Tuning a small helical binder against an acyl-CoA thioesterase

The starting design is a 94-residue minibinder that lays three helices against an acyl-CoA thioesterase from the Bacteroidota/Chlorobiota group. Every structure and outcome here is a computer prediction, not a measurement.

Target sequence: MDIKDFTHKTTVKVRFNEVDMLGVCNNAVYVSFFEQARLEYVKEAGLFPKGGIFSDGKLFFIVRNEINYRGHAFYDDELDIYSKVSYIKKSSYGYDHIIVRKKTGEVIVDGKGVVVFVDPKTRKSTPLTEEFIEKIKKFEPGVKILQ

Starting binder: GDTPEEKAYKAMMRPLMIKTLTRNYNFHKGDYERLADFLKHADDEDDIKLVKAQLKDDAKKMKALAKFLEDVIEAGPDIDVEEMKARYREIYGQ

Here is the predicted structure of the unmutated complex.
Amino acid sequence: MDIKDFTHKTTVKVRFNEVDMLGVCNNAVYVSFFEQARLEYVKEAGLFPKGGIFSDGKLFFIVRNEINYRGHAFYDDELDIYSKVSYIKKSSYGYDHIIVRKKTGEVIVDGKGVVVFVDPKTRKSTPLTEEFIEKIKKFEPGVKILQ
Amino acid sequence: GDTPEEKAYKAMMRPLMIKTLTRNYNFHKGDYERLADFLKHADDEDDIKLVKAQLKDDAKKMKALAKFLEDVIEAGPDIDVEEMKARYREIYGQ
């Protein structure tokens, strides 16, 4: 994966309480960084609900988090989190992520996530709306549409 | 015997180990519970396969982390820091 192919970037800073027993940013913290990056992505794509998170009654489930640890981040490092939506299926879509140390460009983590759109009443997967797909296509012209 | 410096290091590291292990355990437990609930109503074969694989990994990590945390607590102040770091790396393949 090359950061030039990514459509979205957000920056986080490793806080002291995120350092673990190895003296580095804890493995589980990177999942939280991906979460933050996905929320910022959907805001920028125009998909964030007007009343705030969860206010529209829509339910999106992360059903996969793949994380590959390539290097270590330290207290007070600035990390750039690159995100893109690589594909859209009927009821799900996929994220790719890369985290780099801003100062050096070193890749710290790369990963993938799969999100499923769910009807909150039935708890079953439900088709993504045309509005959702069109807004993602506008933000991600190269997204693959899989069915 | 430990030197005063070694004792201070262990005293600093022990709560950090407990915090690390507790955080990672709670992460996997929360992920497991969320995905187990999703699985109750899931009807897409690809989604089910992905979720089941992640549930297995979460359960494996929870078991290993719970035992590890128990061992750190039972060892008290006389922990082997380098052994504990190695054990942690092994759980995550680092």
């Amino acid at each position: 994966m090359d950061i030039k192919d990514f459509t979205h970037k957000t920056t986080v800073k490793v806080r002291f309480n995120e350092v673990d027993m190895l003296g580095v940013c804890n493995n589980a913290v990177y999942v939280s960084f991906f979460e933050q990056a996905r929320l910022e992505y959907v805001k920028e794509a125009g998909l964030f609900p007007k009343g705030g998170i969860f206010s529209d009654g829509k339910l999106f489930f992360i059903v996969r988090n793949e994380i590959n640890y390539r290097g270590h981040a330290f207290y007070d490092d600035e990390l750039d989190i690159y995100s893109k939506v690589s594909y859209i299926k009927k009821s799900s879509y996929g994220y790719d992520h890369i985290i780099v140390r801003k100062k050096t460009g070193e890749v710290i983590v790369d990963g993938k996530g799969v999100v499923v759109f769910v009807d909150p009443k039935t708890r079953k997967s439900t088709p993504l709306t045309e509005e959702f797909i069109e807004k993602i296509k506008k933000f991600e012209p190269g997204v693959k549409i899989l069915q | 015997g430990d030197t005063p410096e070694e004792k201070a290091y262990k005293a600093m590291m022990r709560p950090l180990m407990i915090k690390t292990l507790t955080r990672n355990y709670n992460f996997h437990k929360g992920d497991y519970e969320r995905l187990a609930d999703f699985l109750k109503h899931a009807d897409d074969e690809d989604d089910i396969k992905l979720v089941k694989a992640q549930l297995k990994d979460d359960a494996k990590k929870m078991k290993a982390l719970a035992k590890f945390l128990e061992d750190v607590i039972e060892a008290g102040p006389d922990i082997d820091v380098e052994e504990m770091k190695a054990r942690y790396r092994e759980i995550y393949g680092q």

The binder's first helix runs from the target's D20–M21 loop, past A28, to the strand carrying F61 and V63. The second helix lies along the target's V63–N65, and the third covers its L22. Each variant is built on the current lead and compared with it. Mutations are always in the binder, and target residues are identified as such.

Do N24E and H41N make the association less stable? N24 hydrogen-bonds to target N26, and H41 rests against target R123. Yes, it is predicted to be less stable. E24 keeps its bond and adds one to the backbone of target A28, while N41 still meets target R123. The contacts don't explain the drop, though burying a new charge can be costly.

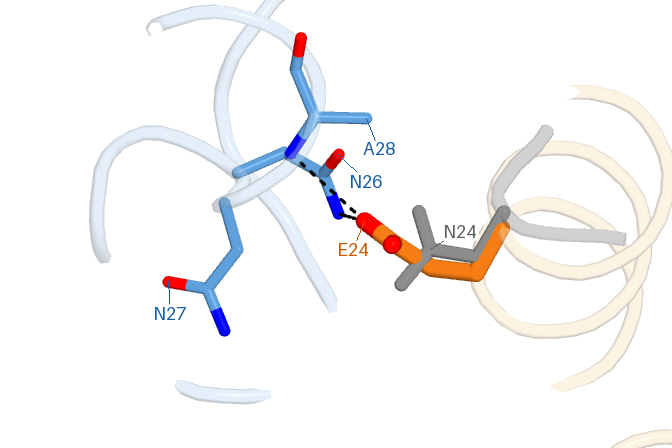
N24E beside target N26, N27 and A28, with the old side chain gray, the new one orange and the target blue. Here and below, any dashes link polar atoms that lie close in one sampled model; the text goes by what most predictions agree on, which may be fewer bonds.

With F27K and H28Y, does the binder become less sticky? F27 lies against target A28 and V31, while H28 has no lasting partner. No, it is modelled as stickier and becomes the current lead. K27 stays on target A28 and hydrogen-bonds to target S32, and Y28 grazes the surface. Binder D43 and D57 also form salt bridges with target K124 and R64, so a better overall seating may contribute.

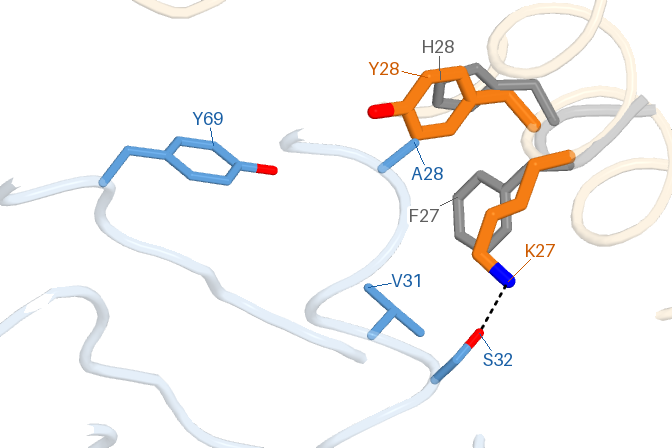
F27K and H28Y with target A28, V31, S32 and Y69.

Do A53M and K85M compromise recognition? A53 just reaches target R64, and K85 leans on target L22. No, predicted recognition is about the same, and the lead stays. M53 settles against target R64 and M85 against target L22. Lysine's hydrocarbon stem probably already supplies what methionine offers that leucine.

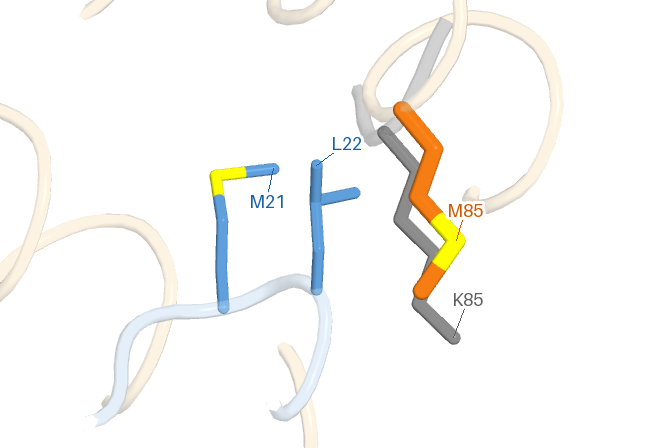
K85M next to target M21 and L22.

What do F38M and A53P do to affinity? F38 covers target F61 and V63, and A53 sits at the edge of target R64. They reduce predicted affinity. M38 touches target V63 and V116 but leaves F61, and binder D46 loses its salt bridge to target K89. The missing aromatic ring could be responsible, as could a proline straining the second helix.

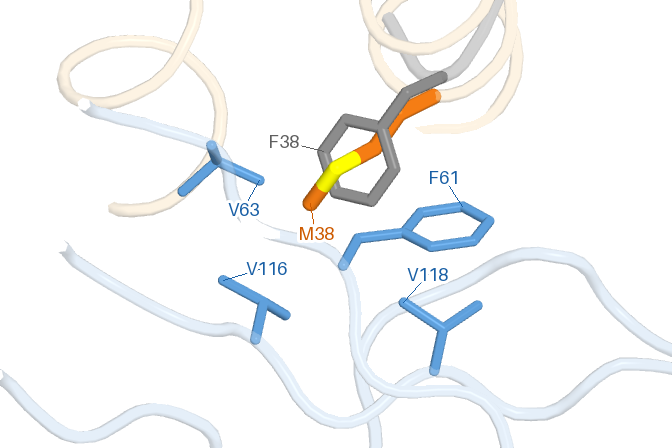
F38M among target F61, V63, V116 and V118.

Should the variant with K27V and V51I bind worse than the current lead? K27 contacts target A28 and S32, and V51 sits on target V63. No, it is expected to bind better, and both mutations carry forward. V27 keeps target A28 without the hydrogen bond, and I51 stays on target V63. Both partners are small and nonpolar, so a snugger hydrophobic fit at either site is plausible.

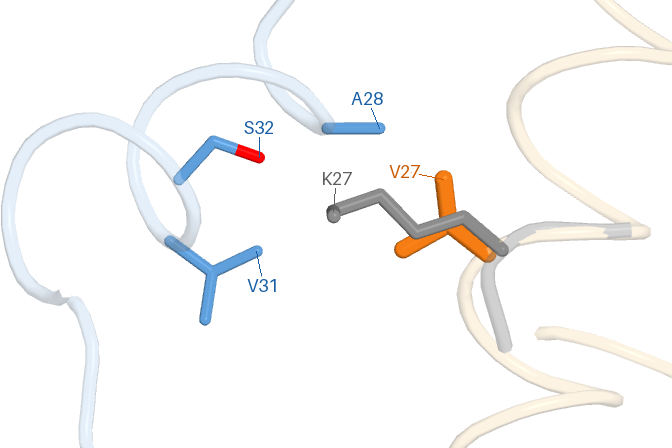
K27V with target A28, V31 and S32.

D37S, K85R and Y92D: keep or toss? D37 forms a salt bridge with target R123, K85 touches target L22, and Y92 lies across target N27 and Y69. Toss, since predicted binding worsens. R85 adds a bond to the backbone of target M21, but S37 has no partner and D92 hardly reaches target N27. Losing a charge pair and an aromatic surface probably outweighs the gain.

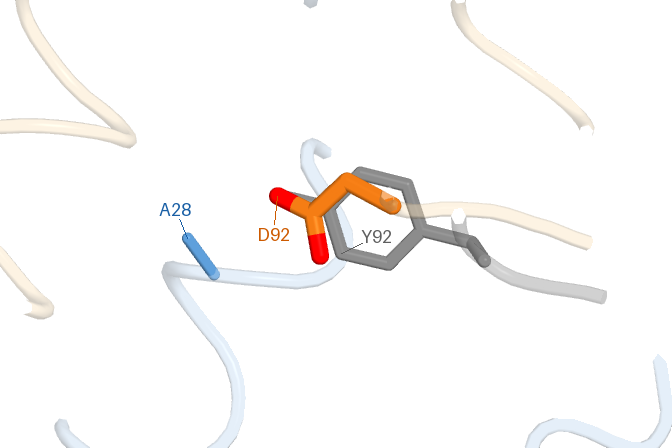
Y92D near target A28, with the old binder laid onto the new pose.

Do T20R, R89Q and Q94I destabilize the association? T20 nestles against target D20 and M21, bonding to the latter's backbone. R89 touches target L22, and Q94 bonds to target N27 and rests on target Y69. Yes, the computed association is far less stable. R20 turns toward target N17 and V19, Q89 loses contact, and I94 trades its bond for packing on target H72. Binder L16 also leaves the target loop, suggesting arginine is too long for this spot.

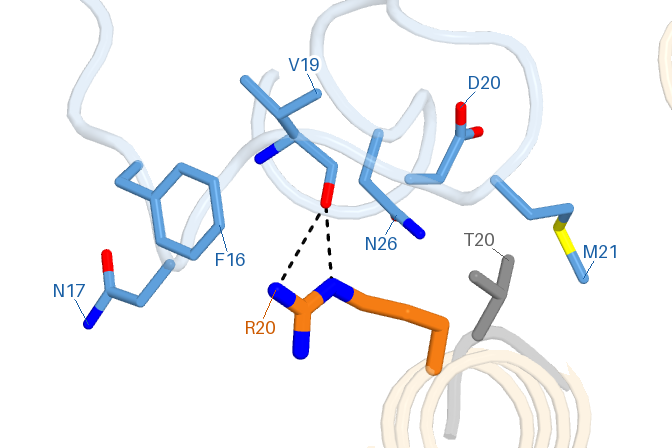
T20R with target F16, N17, V19, D20, M21 and N26.

Is the binder less sticky with V27F and Y92F? V27 sits on target A28, and Y92 on target N27 and Y69. Yes, it is predicted to be less sticky. Both phenylalanines keep those partners and F27 adds target V31, but binder N24 slips off target A28 and binder Y88 packs less against target D20. The ring at 27 may crowd the helix, though the missing tyrosine hydroxyl could also matter.

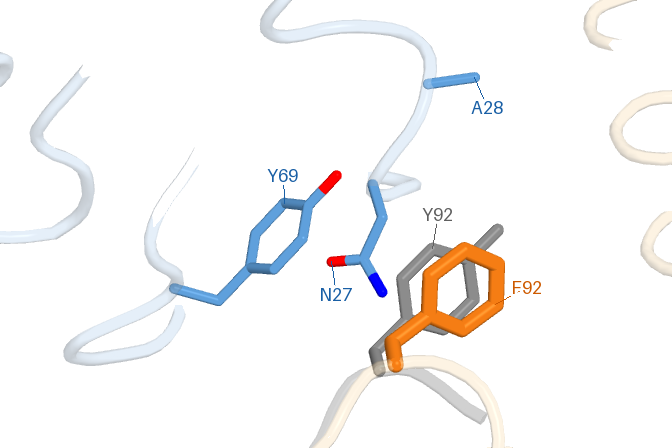
Y92F beside target N27, A28 and Y69.

Is recognition compromised by R23F, E33D and L50H? R23 bonds to the backbone of target N17, E33 makes no regular contact, and L50 touches target V63, R64 and V114. No, modelled recognition improves, making this the current lead. F23 lies against target N26 and V29, H50 keeps target R64 and V114, and D33 stays clear. The new aromatic packing is a likely contributor, but no variant isolates it.

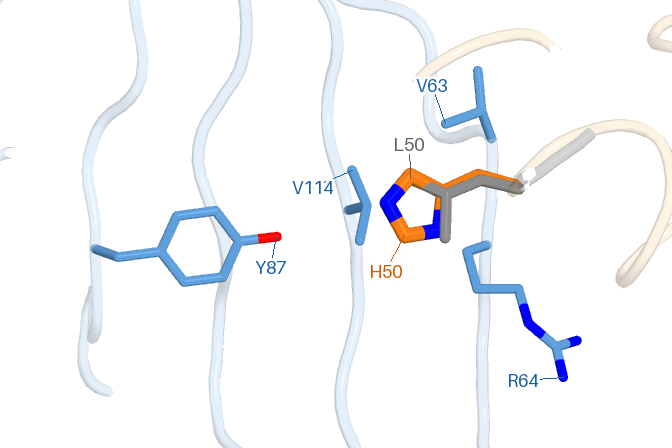
L50H among target V63, R64, Y87 and V114.

How does affinity respond to M13W, R34I and H41Y? M13 brushes target M21, R34 bonds to the backbone of target I62, and H41 meets target R123. Predicted affinity falls. W13 packs against target M21, I34 against target F61, and Y41 bonds to target R123 and K124. However, the bond to target I62 goes and binder R89 leaves target L22, losses that may outweigh the additions.

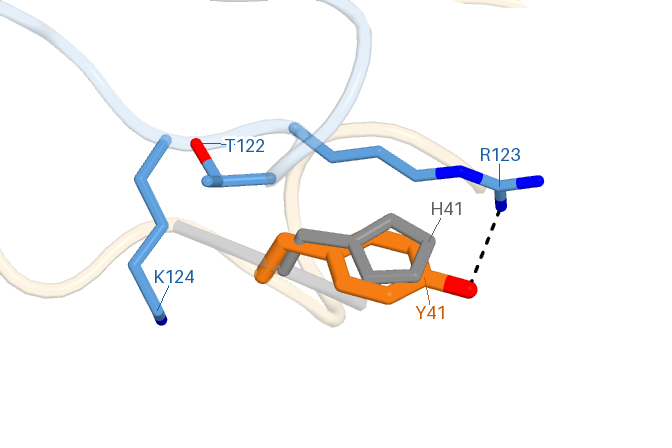
H41Y with target T122, R123 and K124.

Should H41N with K67D bind worse? H41 lies on target R123, and K67 has no consistent target contact. No, it should bind about the same in the model, so the lead is unchanged. N41 only skims target T122–K124, and D67 stays free. Position 41 seems tolerant of asparagine, which points to N24E as the likelier problem in the first variant.

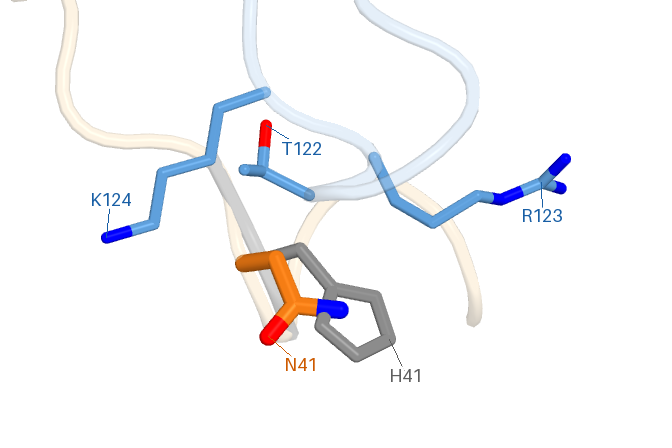
H41N beside target T122, R123 and K124.

Keep or toss L16Y and Y88Q? L16 covers target D20 and M21, while Y88 bonds to target D20 and spans D20–L22. Toss, as computed binding worsens. Y16 loses contact, and Q88 keeps the bond and target L22 but gives up target M21. Binder T20 and F23 lose contacts too, so the hydrogen bond alone seems insufficient to hold this region.

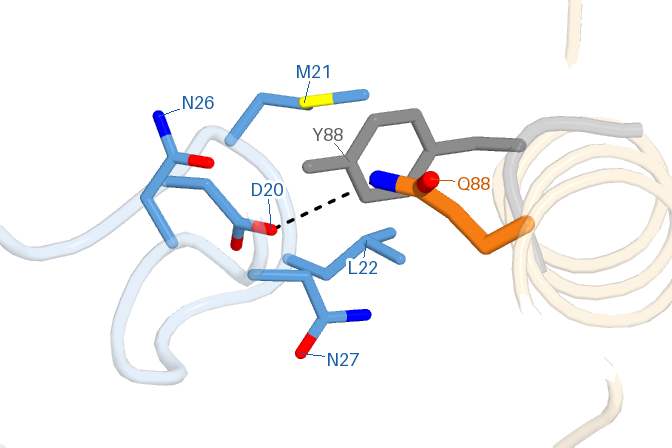
Y88Q with target D20, M21, L22, N26 and N27.

Is the association less stable with L35M, Q54Y and Q94I? L35 touches target V63, Q54 bonds to target R64 and the N65 backbone, and Q94 bonds to target N27. Yes, it is predicted to be far less stable. M35 and Y54 pack along the strand, but both glutamines' hydrogen bonds vanish, and packing apparently cannot replace them. Q94I has now appeared in two large drops, though never alone.

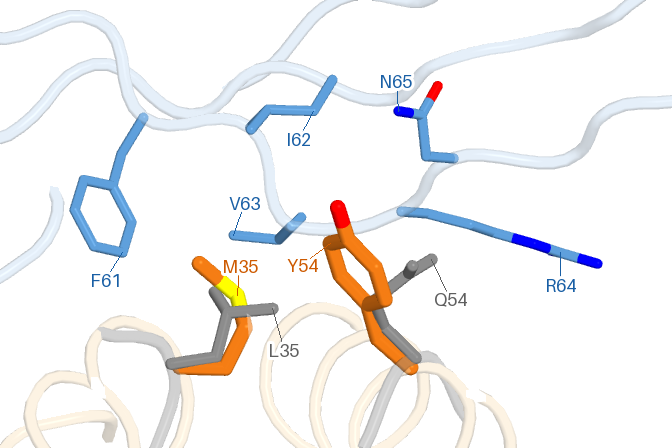
Q54Y and L35M along target F61 through N65.

Do H41N and A53L make the binder less sticky? H41 and A53 rest against target R123 and R64, respectively. No, it is modelled as about equally sticky, and neither is kept. N41 again makes only glancing contact, and L53 stays on target R64. As with methionine, extra bulk at 53 seems to add little.

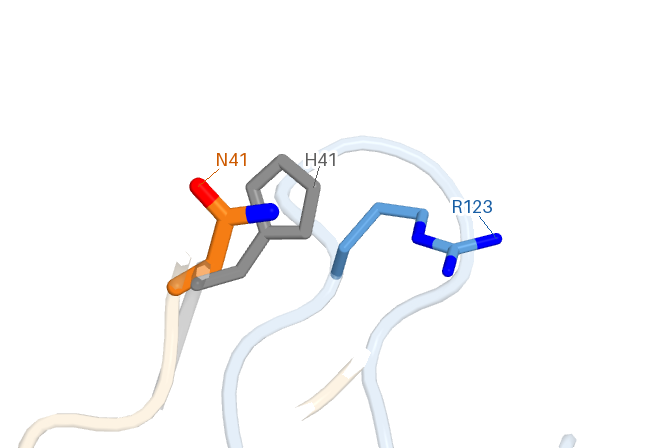
H41N next to target R123.

Do L16I, Y28M and Q54R compromise recognition? L16 touches target D20 and M21, Y28 grazes target A28 and Y69, and Q54 bonds to target R64 and N65. Yes, predicted recognition suffers badly. I16 keeps only target M21, M28 loses touch, and R54 scarcely reaches target N65. Removing glutamine's bonds while placing a positive charge near target R64 is a plausible cause.

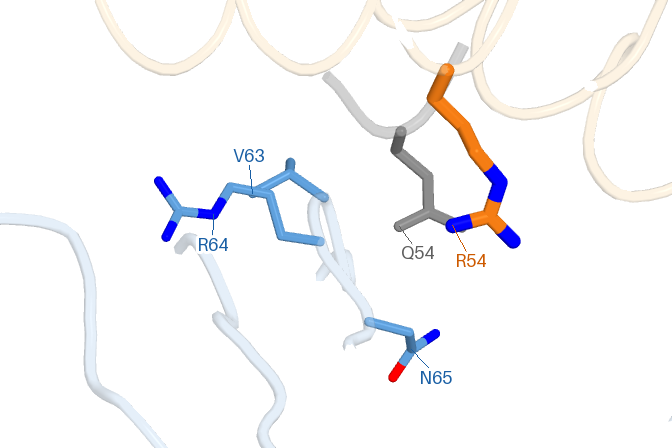
Q54R beside target V63, R64 and N65.

What happens to affinity with V27L, H50W and Y88H? V27 contacts target A28, H50 target R64 and V114, and Y88 the target's D20–L22 loop. Predicted affinity drops sharply. L27 and W50 keep the same partners, but H88 hardly reaches target D20, and binder T20 releases target M21. The shorter ring probably loosens the hold on the loop, although added bulk at 27 and 50 may contribute.

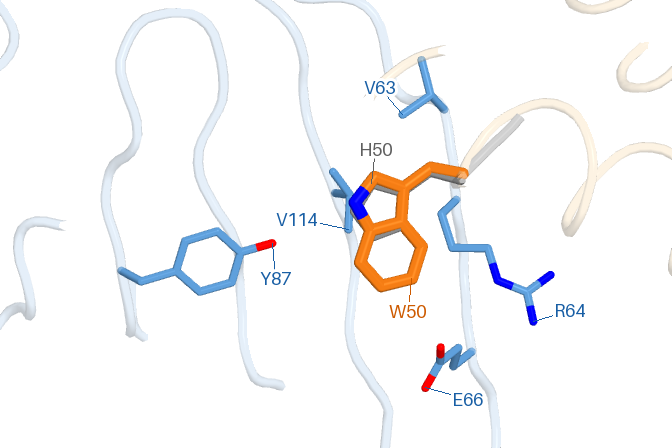
H50W among target V63, R64, E66, Y87 and V114.

Should R34M with Y88K bind worse than the current lead? R34 bonds to the backbone of target I62, and Y88 covers target D20–L22. Yes, it is expected to bind worse. M34 loses its bond, and K88 forms a salt bridge with target D20 but abandons target M21 and L22. As with the other replacements at 88, binder T20 loses its backbone bond, suggesting the tyrosine supports its neighbors.

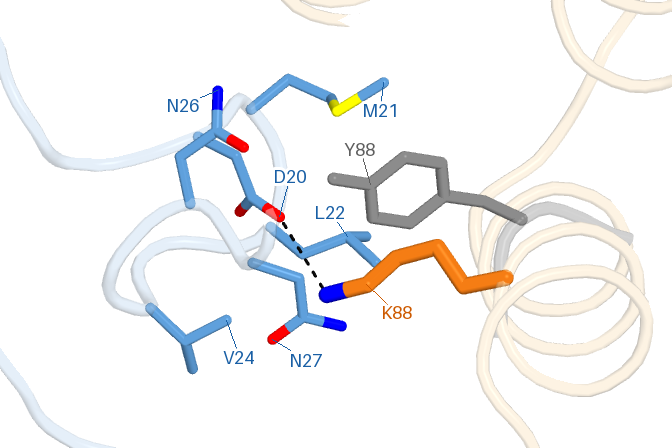
Y88K with target D20, M21, L22, V24, N26 and N27.

The best design is therefore the lead that emerged from R23F, E33D and L50H, which also carries H28Y, F27V and V51I. It is predicted to bind far better than the start, with a confidently modelled interface.

Final binder: GDTPEEKAYKAMMRPLMIKTLTFNYNVYKGDYDRLADFLKHADDEDDIKHIKAQLKDDAKKMKALAKFLEDVIEAGPDIDVEEMKARYREIYGQ

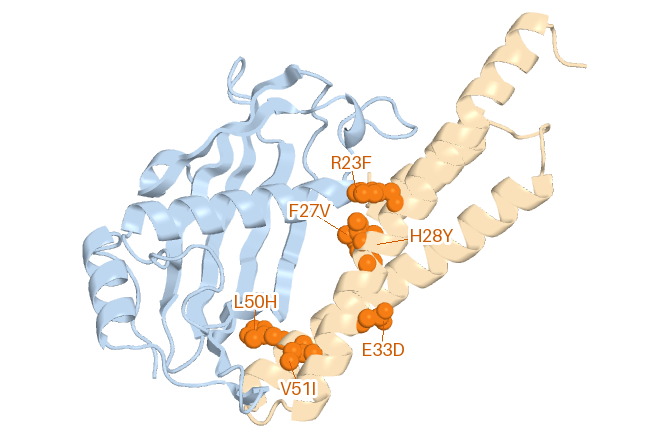
The final complex, with the target pale blue, the binder pale orange and side chains changed from the start as orange spheres.

Because mutations came in groups, single-position lessons remain inferences. The predictions favor enclosing the target's D20–L22 loop with binder L16, a small polar T20 and Y88, which both packs and hydrogen-bonds. Nearby, they favor an aromatic at binder position 23 against target N26 and V29, neutral N24, a compact valine at 27 over target A28, and Y92 and Q94 at target N27 and Y69.

Along the target's strands, they favor hydrophobic binder L35, F38 and I51 around target V63, with R34 and Q54 bonding to the backbone. Acidic binder residues at 37, 43, 46 and 57 complement target R123, K124, K89 and R64. Binder positions 41, 53 and 85 allow some latitude. The predictions argue against proline in the second helix, extra bulk at 20 or 27, replacing Y88, and trading the hydrogen bonds at 34, 54 or 94 for more packing.